A protein surface that mixes hydrophobic helices with charged side chains and exposed loops poses a chemical problem: a binder must cover nonpolar groups without stranding polar ones away from water. The site considered here belongs to a tetratricopeptide repeat protein from Nitrospira sp., and the binder is a nanobody. All structures and effects on binding are computed predictions rather than measurements.

Target sequence: MTIKNGDAPDNISCVNRLTIQDCLERLRQLTDTLALCPTDIITRCELAALLERLGQHEEALANWNAALSSQPNNLMAREGSARCRQWMGRSLQFPS

Starting nanobody: QVQLQESGGGLVQAGGSLRLSCAASGTISNALLMGWYRQAPGKERELVASILGRSITDYADSVKGRFTISRDNAKNTVYLQMNSLKPEDTAVYYCAVLLRVLDLRRPGGWYWGQGTQVTVSS

In silico complex, binder last:
């Protein structure tokens, strides 16, 4: 199957390695759920936490803040938002 | 929005080495996924090596121990060091980038280079 510009590759899962394949599959599952149920706080926080573990702090922050838009007193999302803001401050001082 | 340009391909004898470079016109230092794919004539495009997030790497079984993916965020460039090349490595090699998880669900969310030919003679 020829892959055109902009399309997802058909064979991305052909290697039997758990870390990347598992993470991409989980990321797709979480985003599919949120497309149907954008205010699912549990799913939103799981996506934010996974992105944070992967070092995607900007996208993680956006998802922690989306959880706070739905549930402003959610302690996990408040803590996640604070961690991501702190990390992004350090990253700006020490470019990767 | 991001354009990818591969370089470093060419003709090399078996056992030799090449280093592919993928220079990006936009910032890819925080990309969710960066990788190298290859497509031999009459074959499907296959993943060769990838970086997920900041540092998680994986390789196709056929290239483990011979190929190394790396990146230089200051130069906005992803590399593939290819050692101990075999005729079976002959293919067009493509750089691919997925910037954000939001883009996973979009048909046009992946950025691809035009490819660079690698030919390994026996």
């Amino acid at each position: 199957m020829t892959i055109k510009n902009g399309d997802a590759p058909d064979n991305i899962s052909c290697v039997n390695r758990l870390t990347i394949q598992d993470c991409l599959e989980r990321l797709r599952q979480l985003t599919d759920t949120l497309a149907l149920c954008p205010t699912d706080i549990i799913t939103r926080c799981e996506l934010a936490a996974l992105l944070e573990r992967l070092g995607q702090h900007e996208e993680a922050l956006a998802n922690w803040n989306a959880a706070l838009s739905s549930q402003p007193n959610n302690l996990m999302a408040r803590e996640g938002s604070a961690r991501c803001r702190q990390w992004m401050g350090r990253s700006l001082q020490f470019p990767s | 929005q991001v354009q990818l340009q591969e370089s470093g391909g060419g003709l090399v004898q078996a056992g030799g080495s090449l280093r592919l470079s993928c220079a990006a016109s936009g910032t890819i230092s925080n990309a969710l996924l960066m990788g190298w794919y290859r497509q031999a004539p009459g074959k499907e495009r296959e993943l060769v090596a990838s970086i997920l997030g900041r540092s998680i790497t994986d390789y196709a079984d056929s290239v483990k121990g011979r190929f190394t993916i790396s990146r230089d965020n200051a130069k906005n460039t992803v590399y593939l060091q290819m050692n101990s090349l075999k005729p079976e490595d002959t293919a067009v090699y493509y750089c691919a980038v997925l910037l954000r998880v939001l883009d996973l669900r979009r048909p046009g969310g992946w950025y691809w280079g035009q490819g660079t030919q690698v030919t390994v003679s026996s």

Numbering is sequential along each chain and follows no antibody scheme. Residues belong to the nanobody unless marked as the target's. Each variant is made from, and compared with, the baseline, the best design so far.

Looking at R54->G with R105->P, the predicted binding verdict is unfavorable. In CDR2, R54 forms a backbone hydrogen bond with target L54 and rests against target G55. In CDR3, R105 lies on target T31 and forms a salt bridge with target D32. Neither replacement keeps a steady contact, and the nanobody docks differently. Glycine loosens a backbone and proline restricts it, so either could be responsible.

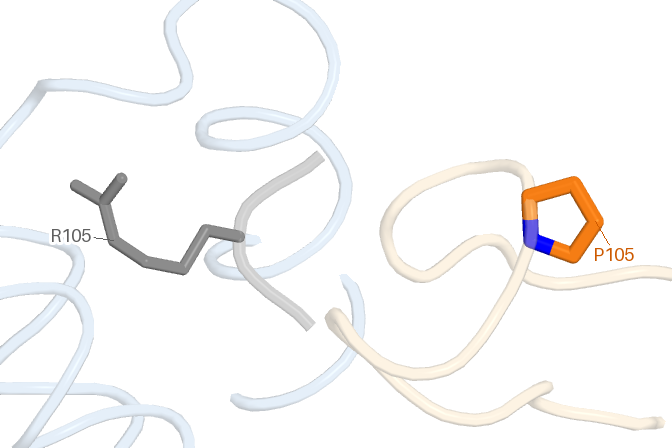
R105->P, with the old binder laid onto the new pose; close-ups show the old side chain in gray, the new in orange and any target residues in blue. The close-ups each come from a single predicted structure, whose polar contacts are dashed; a bond that most other predictions lack is treated as absent in the text.

The L33->I variant's engagement with the target is predicted to remain steady. This CDR1 leucine only grazes target I12 and L24, whereas isoleucine settles against target L24 as the pose shifts. Rearranging the same hydrophobic bulk apparently gains little, and L33 stays.

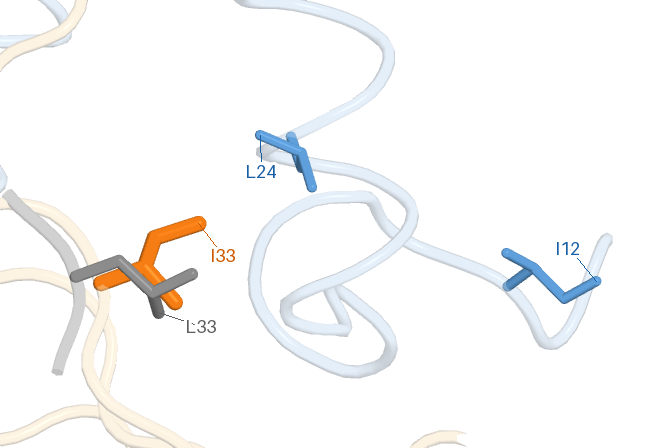
L33->I beside target I12 and L24.

For predicted binding, R105->S is harmful. Serine gives up the contact with target T31 and the salt bridge to target D32, and the pose changes. This isolated mutation suggests that arginine's reach and positive charge suit the acidic patch on this helix.

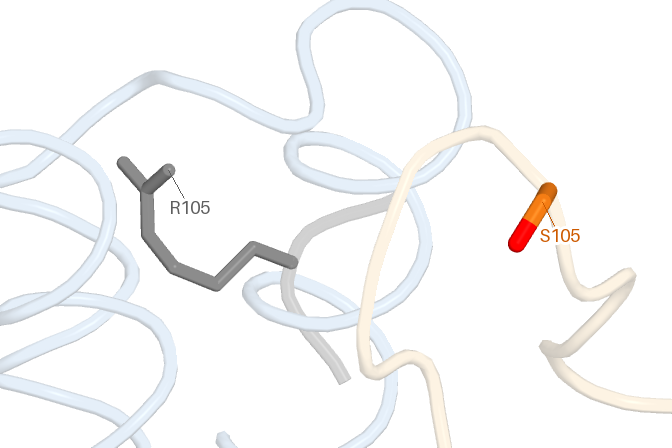
R105->S, with the old binder superimposed on the new pose.

With S55->D and R100->G, the modelled grip tightens. Position 55, in CDR2, has no lasting target contact before or after. In CDR3, R100 lies against target E59, which glycine scarcely reaches. The pose shifts, and backbone hydrogen bonds from A31 to target Q56 and from L102 to target E59 disappear. These contacts do not explain the gain, and neither mutation can take sole credit. Both enter the baseline.

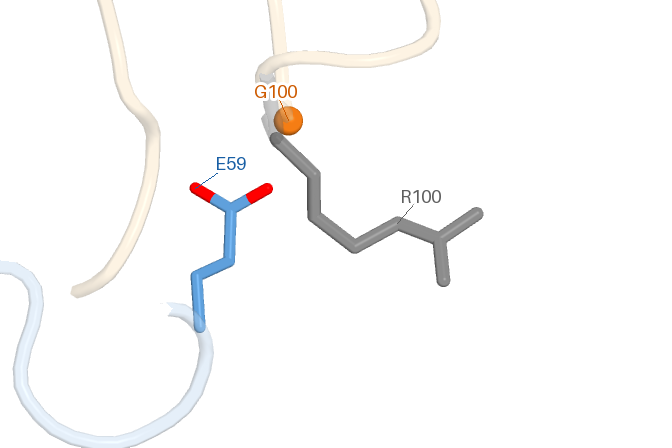
R100->G beside target E59.

The binder bearing L99->I is expected to engage the target about as tightly as the baseline does. Either side chain at this CDR3 position merely brushes target Q56 and E59, so the branching probably matters little. L99 is retained.

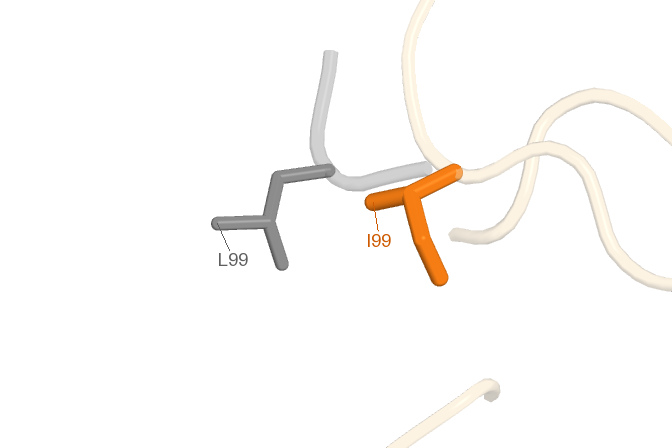
A close view of L99->I.

The G53->L variant looks, in the prediction, like a far worse binder than the baseline. G53 sits in CDR2, just touching target L54 and Q56, and with leucine no reliable pose emerges. There may be no room for a side chain, or the loop may need glycine's backbone freedom.

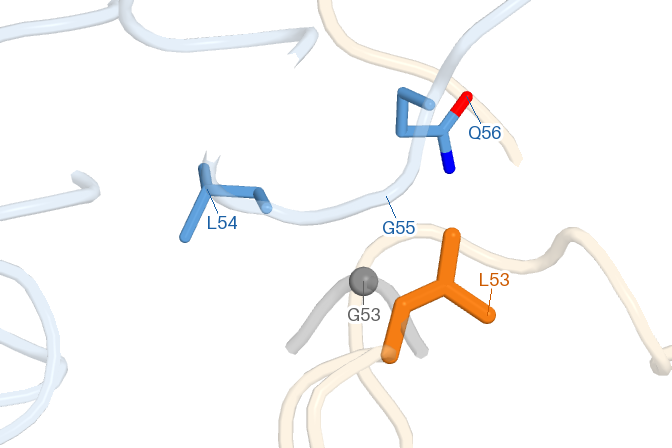
G53->L beside target L54, G55 and Q56.

For D58->S, the computed binding verdict is neutral. Aspartate and serine at this CDR2 position both rest against target I20, suggesting that the contact has no need of a negative charge. The baseline keeps D58.

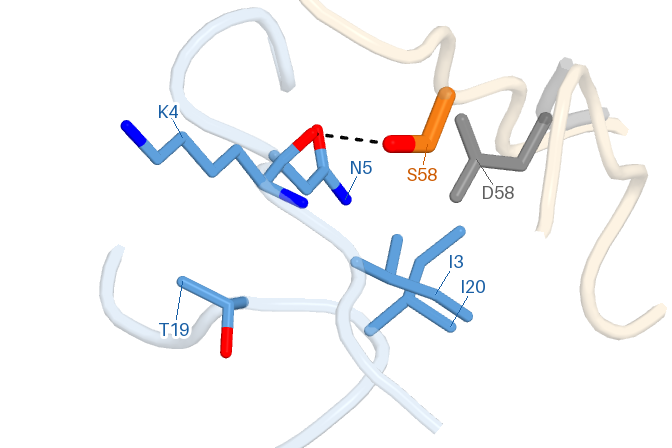
D58->S with target I3, K4, N5, T19 and I20.

With L99->S and R105->Y, engagement is predicted to fade. Tyrosine lies along target R28, T31 and D32, hydrogen-bonding to the target's R28 backbone and to its D32, but it cannot form the salt bridge. S99 has no stable contact. Elsewhere, L33 gains target I20, but L32 leaves target L27, and the backbone hydrogen bonds from N30 to target Q56 and from R54 to target L54 vanish. The lost charge pairing may contribute, although the two mutations cannot be separated.

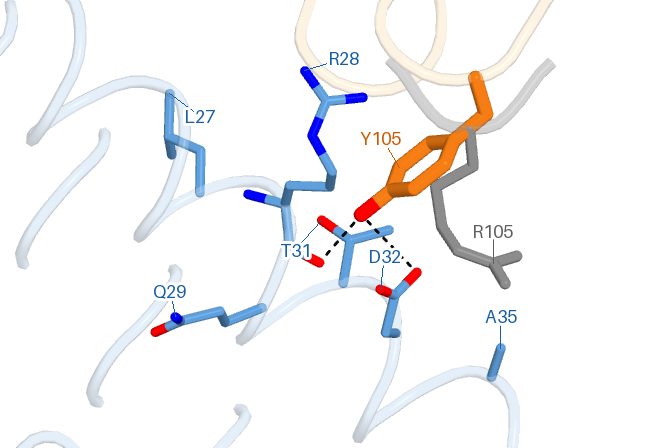
R105->Y among target L27, R28, Q29, T31, D32 and A35.

For modelled binding, L104->T is very harmful. In CDR3, L104 covers target L24 and L27, and the threonine variant cannot be placed with confidence. Threonine is shorter and carries a hydroxyl, so it probably cannot replace this leucine-to-leucine packing.

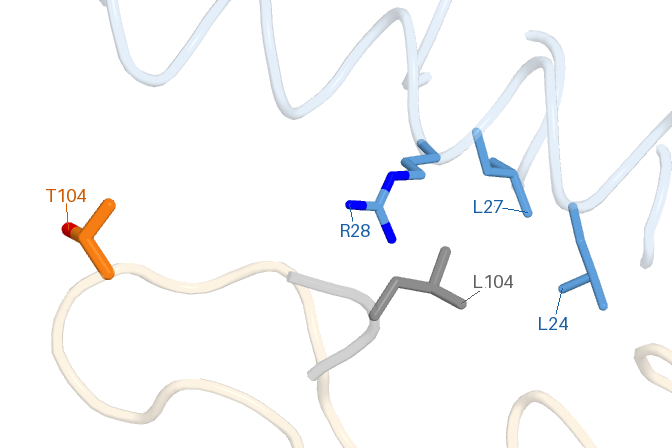
L104->T laid onto the earlier pose, with target L24, L27 and R28.

The predicted grip of the variant with L32->I and L99->M loosens. In CDR1, L32 touches target L27 and Q56, but isoleucine keeps only the glutamine. M99 makes no persistent contact, while A31 regains its backbone hydrogen bond to target Q56. The lost hydrophobic contact is a plausible cause, though methionine may share the blame.

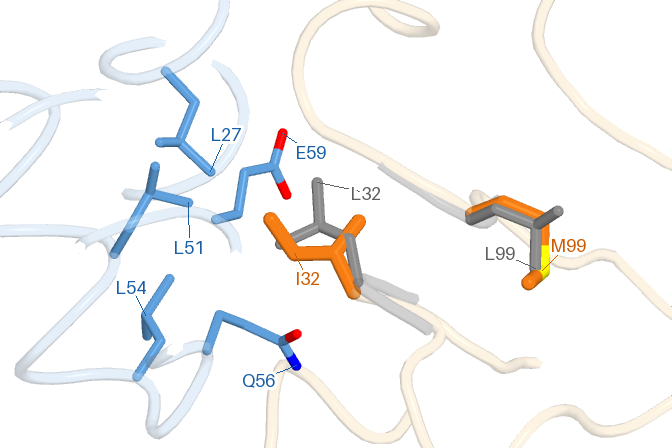
L32->I and L99->M with target L27, L51, L54, Q56 and E59.

The binder bearing N30->D and L104->T is expected to engage far less tightly than the baseline does. Beforehand, the backbone of N30 in CDR1 bonds to target Q56, and L104 covers target L24 and L27. Afterward, no dependable pose is found. Since L104->T does comparable damage alone, this says little about N30->D.

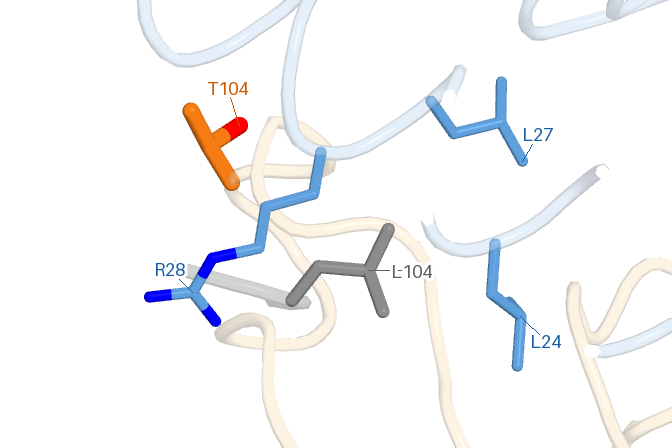
L104->T in the double variant, laid onto the earlier pose beside target L24, L27 and R28.

As modelled, the L52->T variant looks like a much worse binder than the baseline. L52 in CDR2 nestles among target I20, C23 and L54, and with threonine the docking becomes uncertain. This nonpolar cluster seems poorly served by a smaller, more polar side chain.

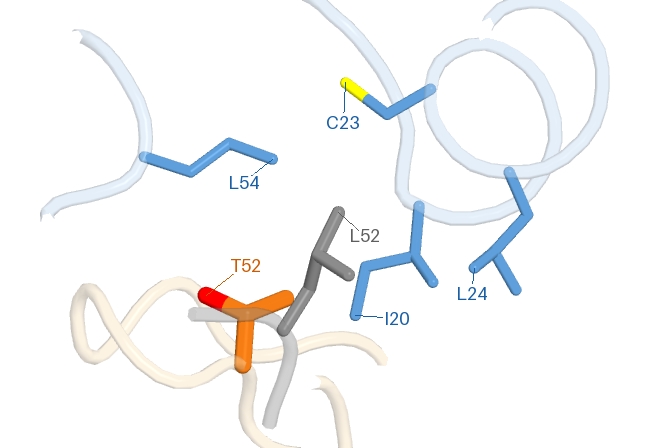
L52->T laid onto the earlier pose, with target I20, C23, L24 and L54.

Looking at L32->F, the predicted verdict is strongly unfavorable. Phenylalanine keeps leucine's contacts with target L27 and Q56 and adds target L24, while L102 gains target T31. The contacts alone do not account for the loss. Perhaps the rigid ring fits this space awkwardly, since touching more residues need not mean fitting them better.

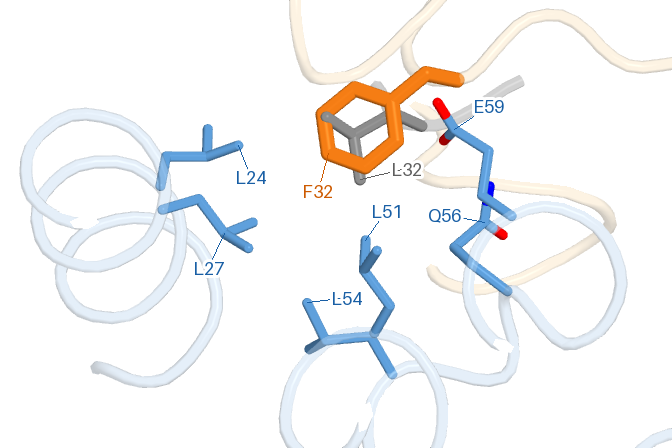
L32->F among target L24, L27, L51, L54, Q56 and E59.

The L99->F variant's engagement is expected to hold steady. Like leucine, the ring only skims target Q56 and E59, although L33 now meets target L24. Position 99 appears peripheral enough to accept different hydrophobic shapes, and the baseline is unchanged.

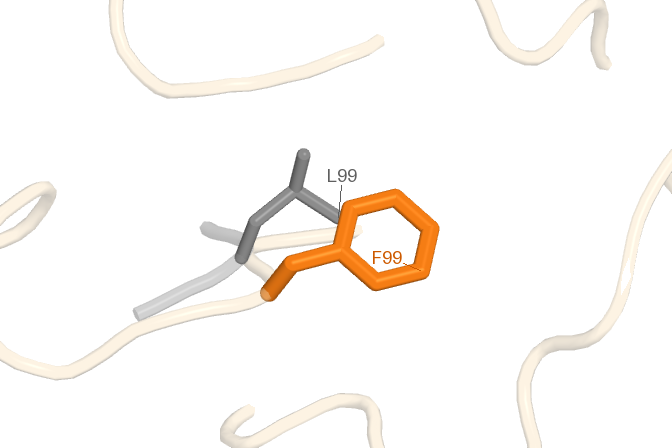
A close view of L99->F.

For computed binding, A31->T with G100->E is very harmful. In CDR1, A31 hardly reaches target Q56; T31 forms a backbone hydrogen bond to it, but N30 loses its own. Where glycine only grazes target E59, E100 brings a like charge close. Repulsion is a reasonable inference, though the glutamate is not tested alone.

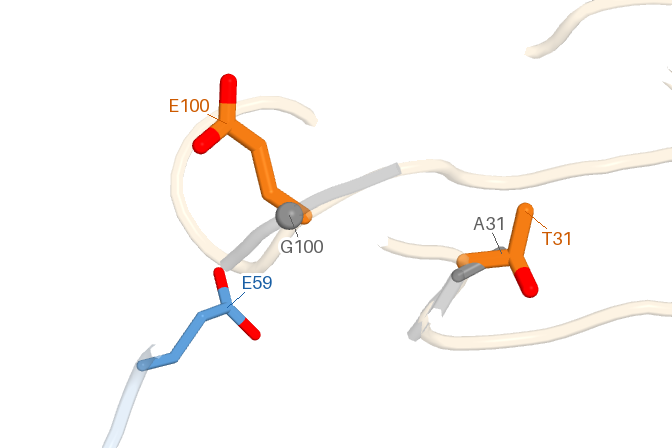
A31->T and G100->E with target E59.

The modelled grip of the V101->I variant loosens. V101 in CDR3 fits against target L27, T31, L51 and E59, with a backbone hydrogen bond to that glutamate. Isoleucine preserves everything except the contact with target L51. Its extra carbon may keep it from seating as deeply.

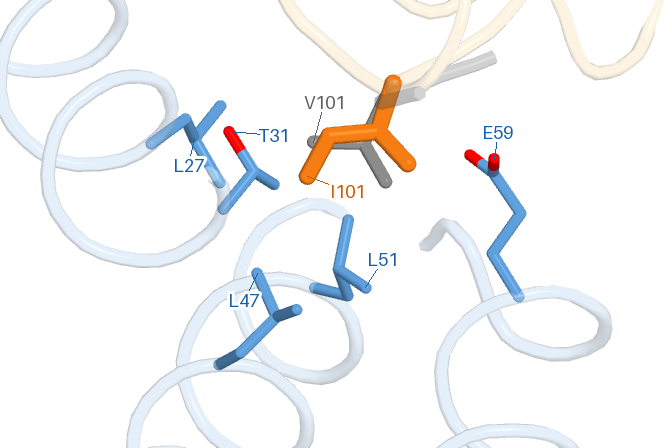
V101->I among target L27, T31, L47, L51 and E59.

The binder bearing I56->M is predicted to engage the target more tightly than the baseline does. Isoleucine at this CDR2 position touches only target I20, whereas methionine extends across target L18, T19, I20 and C23. L33 also gains target L24. A long, flexible, unbranched side chain seems better able to follow the start of this helix, and M56 joins the baseline.

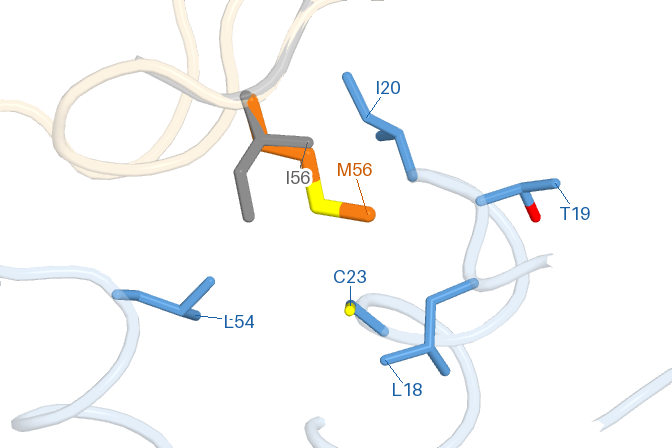
I56->M with target L18, T19, I20, C23 and L54.

The L52->R variant looks, by computation, like a far worse binder than the baseline. L52 now contacts target I20, C23, L24 and L54, and arginine yields no trustworthy pose. Burying a charge here is probably costly. Together with the threonine result, this points to a need for a hydrophobic side chain.

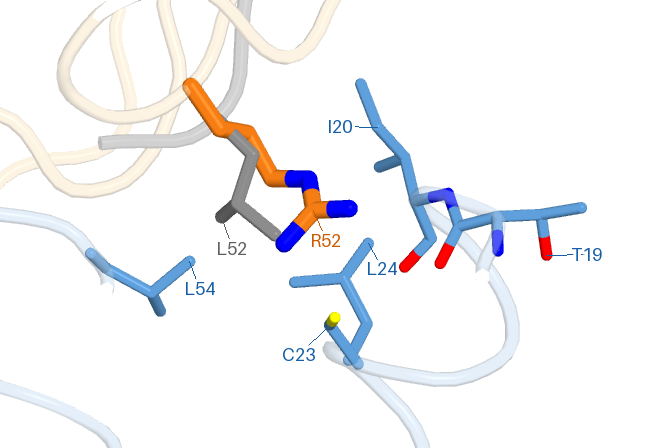
L52->R laid onto the earlier pose, with target T19, I20, C23, L24 and L54.

For L33->F, the predicted binding verdict is favorable. Leucine touches target L24, while phenylalanine spans target I20 and L24. M56 lets go of target L18, and L104 of target L24. The broad ring plausibly covers this hydrophobic face better than leucine or isoleucine can, and F33 is kept.

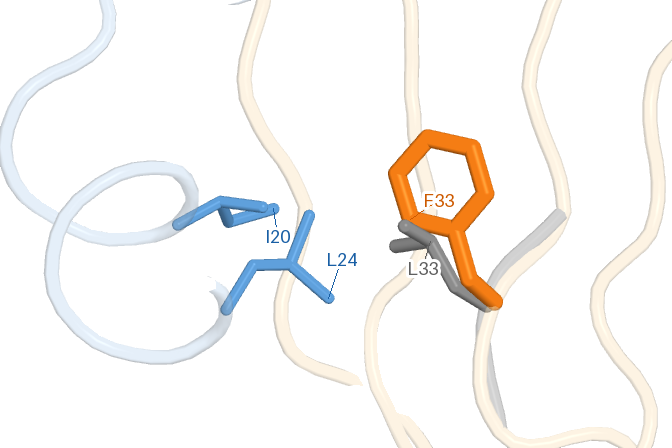
L33->F beside target I20 and L24, with the old binder laid onto the new pose.

The best design carries L33->F, S55->D, I56->M and R100->G. It is predicted to bind far better than the starting nanobody, and its interface is modelled with confidence.

Final sequence: QVQLQESGGGLVQAGGSLRLSCAASGTISNALFMGWYRQAPGKERELVASILGRDMTDYADSVKGRFTISRDNAKNTVYLQMNSLKPEDTAVYYCAVLLGVLDLRRPGGWYWGQGTQVTVSS

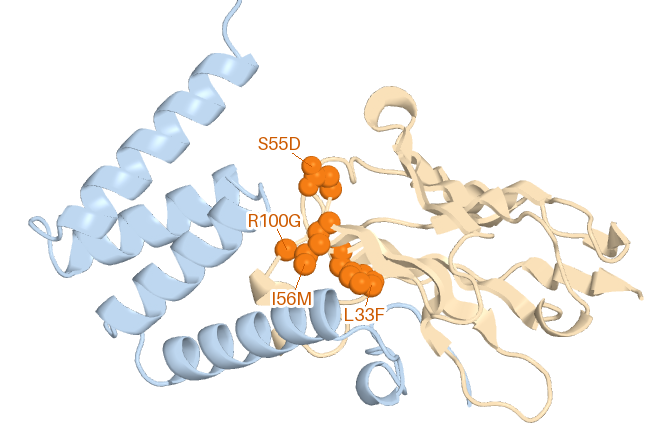
The final complex, with the target pale blue, the binder pale orange and side chains that differ from the start as orange spheres.

The predictions favor a binder that covers the target's hydrophobic patch around I20, C23, L24, L27, L51 and L54 with closely fitted nonpolar side chains. That means leucine at binder positions 52 and 104, phenylalanine at 33 and flexible methionine at 56. Shape matters as well: leucine suits 32 and valine suits 101, and the larger replacements tried there fare worse.

Around this core, the favored design pairs R105 with target D32 and makes backbone hydrogen bonds from N30, R54 and V101 to target Q56, L54 and E59, respectively. W110 and W112 lie on the target's N-terminal loop, although no variant tests them. Glycine is preferred at 53, and G100 is favored in combination with D55, while positions 58 and 99 tolerate some change. The predictions argue against polar or charged residues in the hydrophobic core, bulk at 53, a ring at 32, removal of arginine at 105 and, more tentatively, an acidic side chain beside target E59.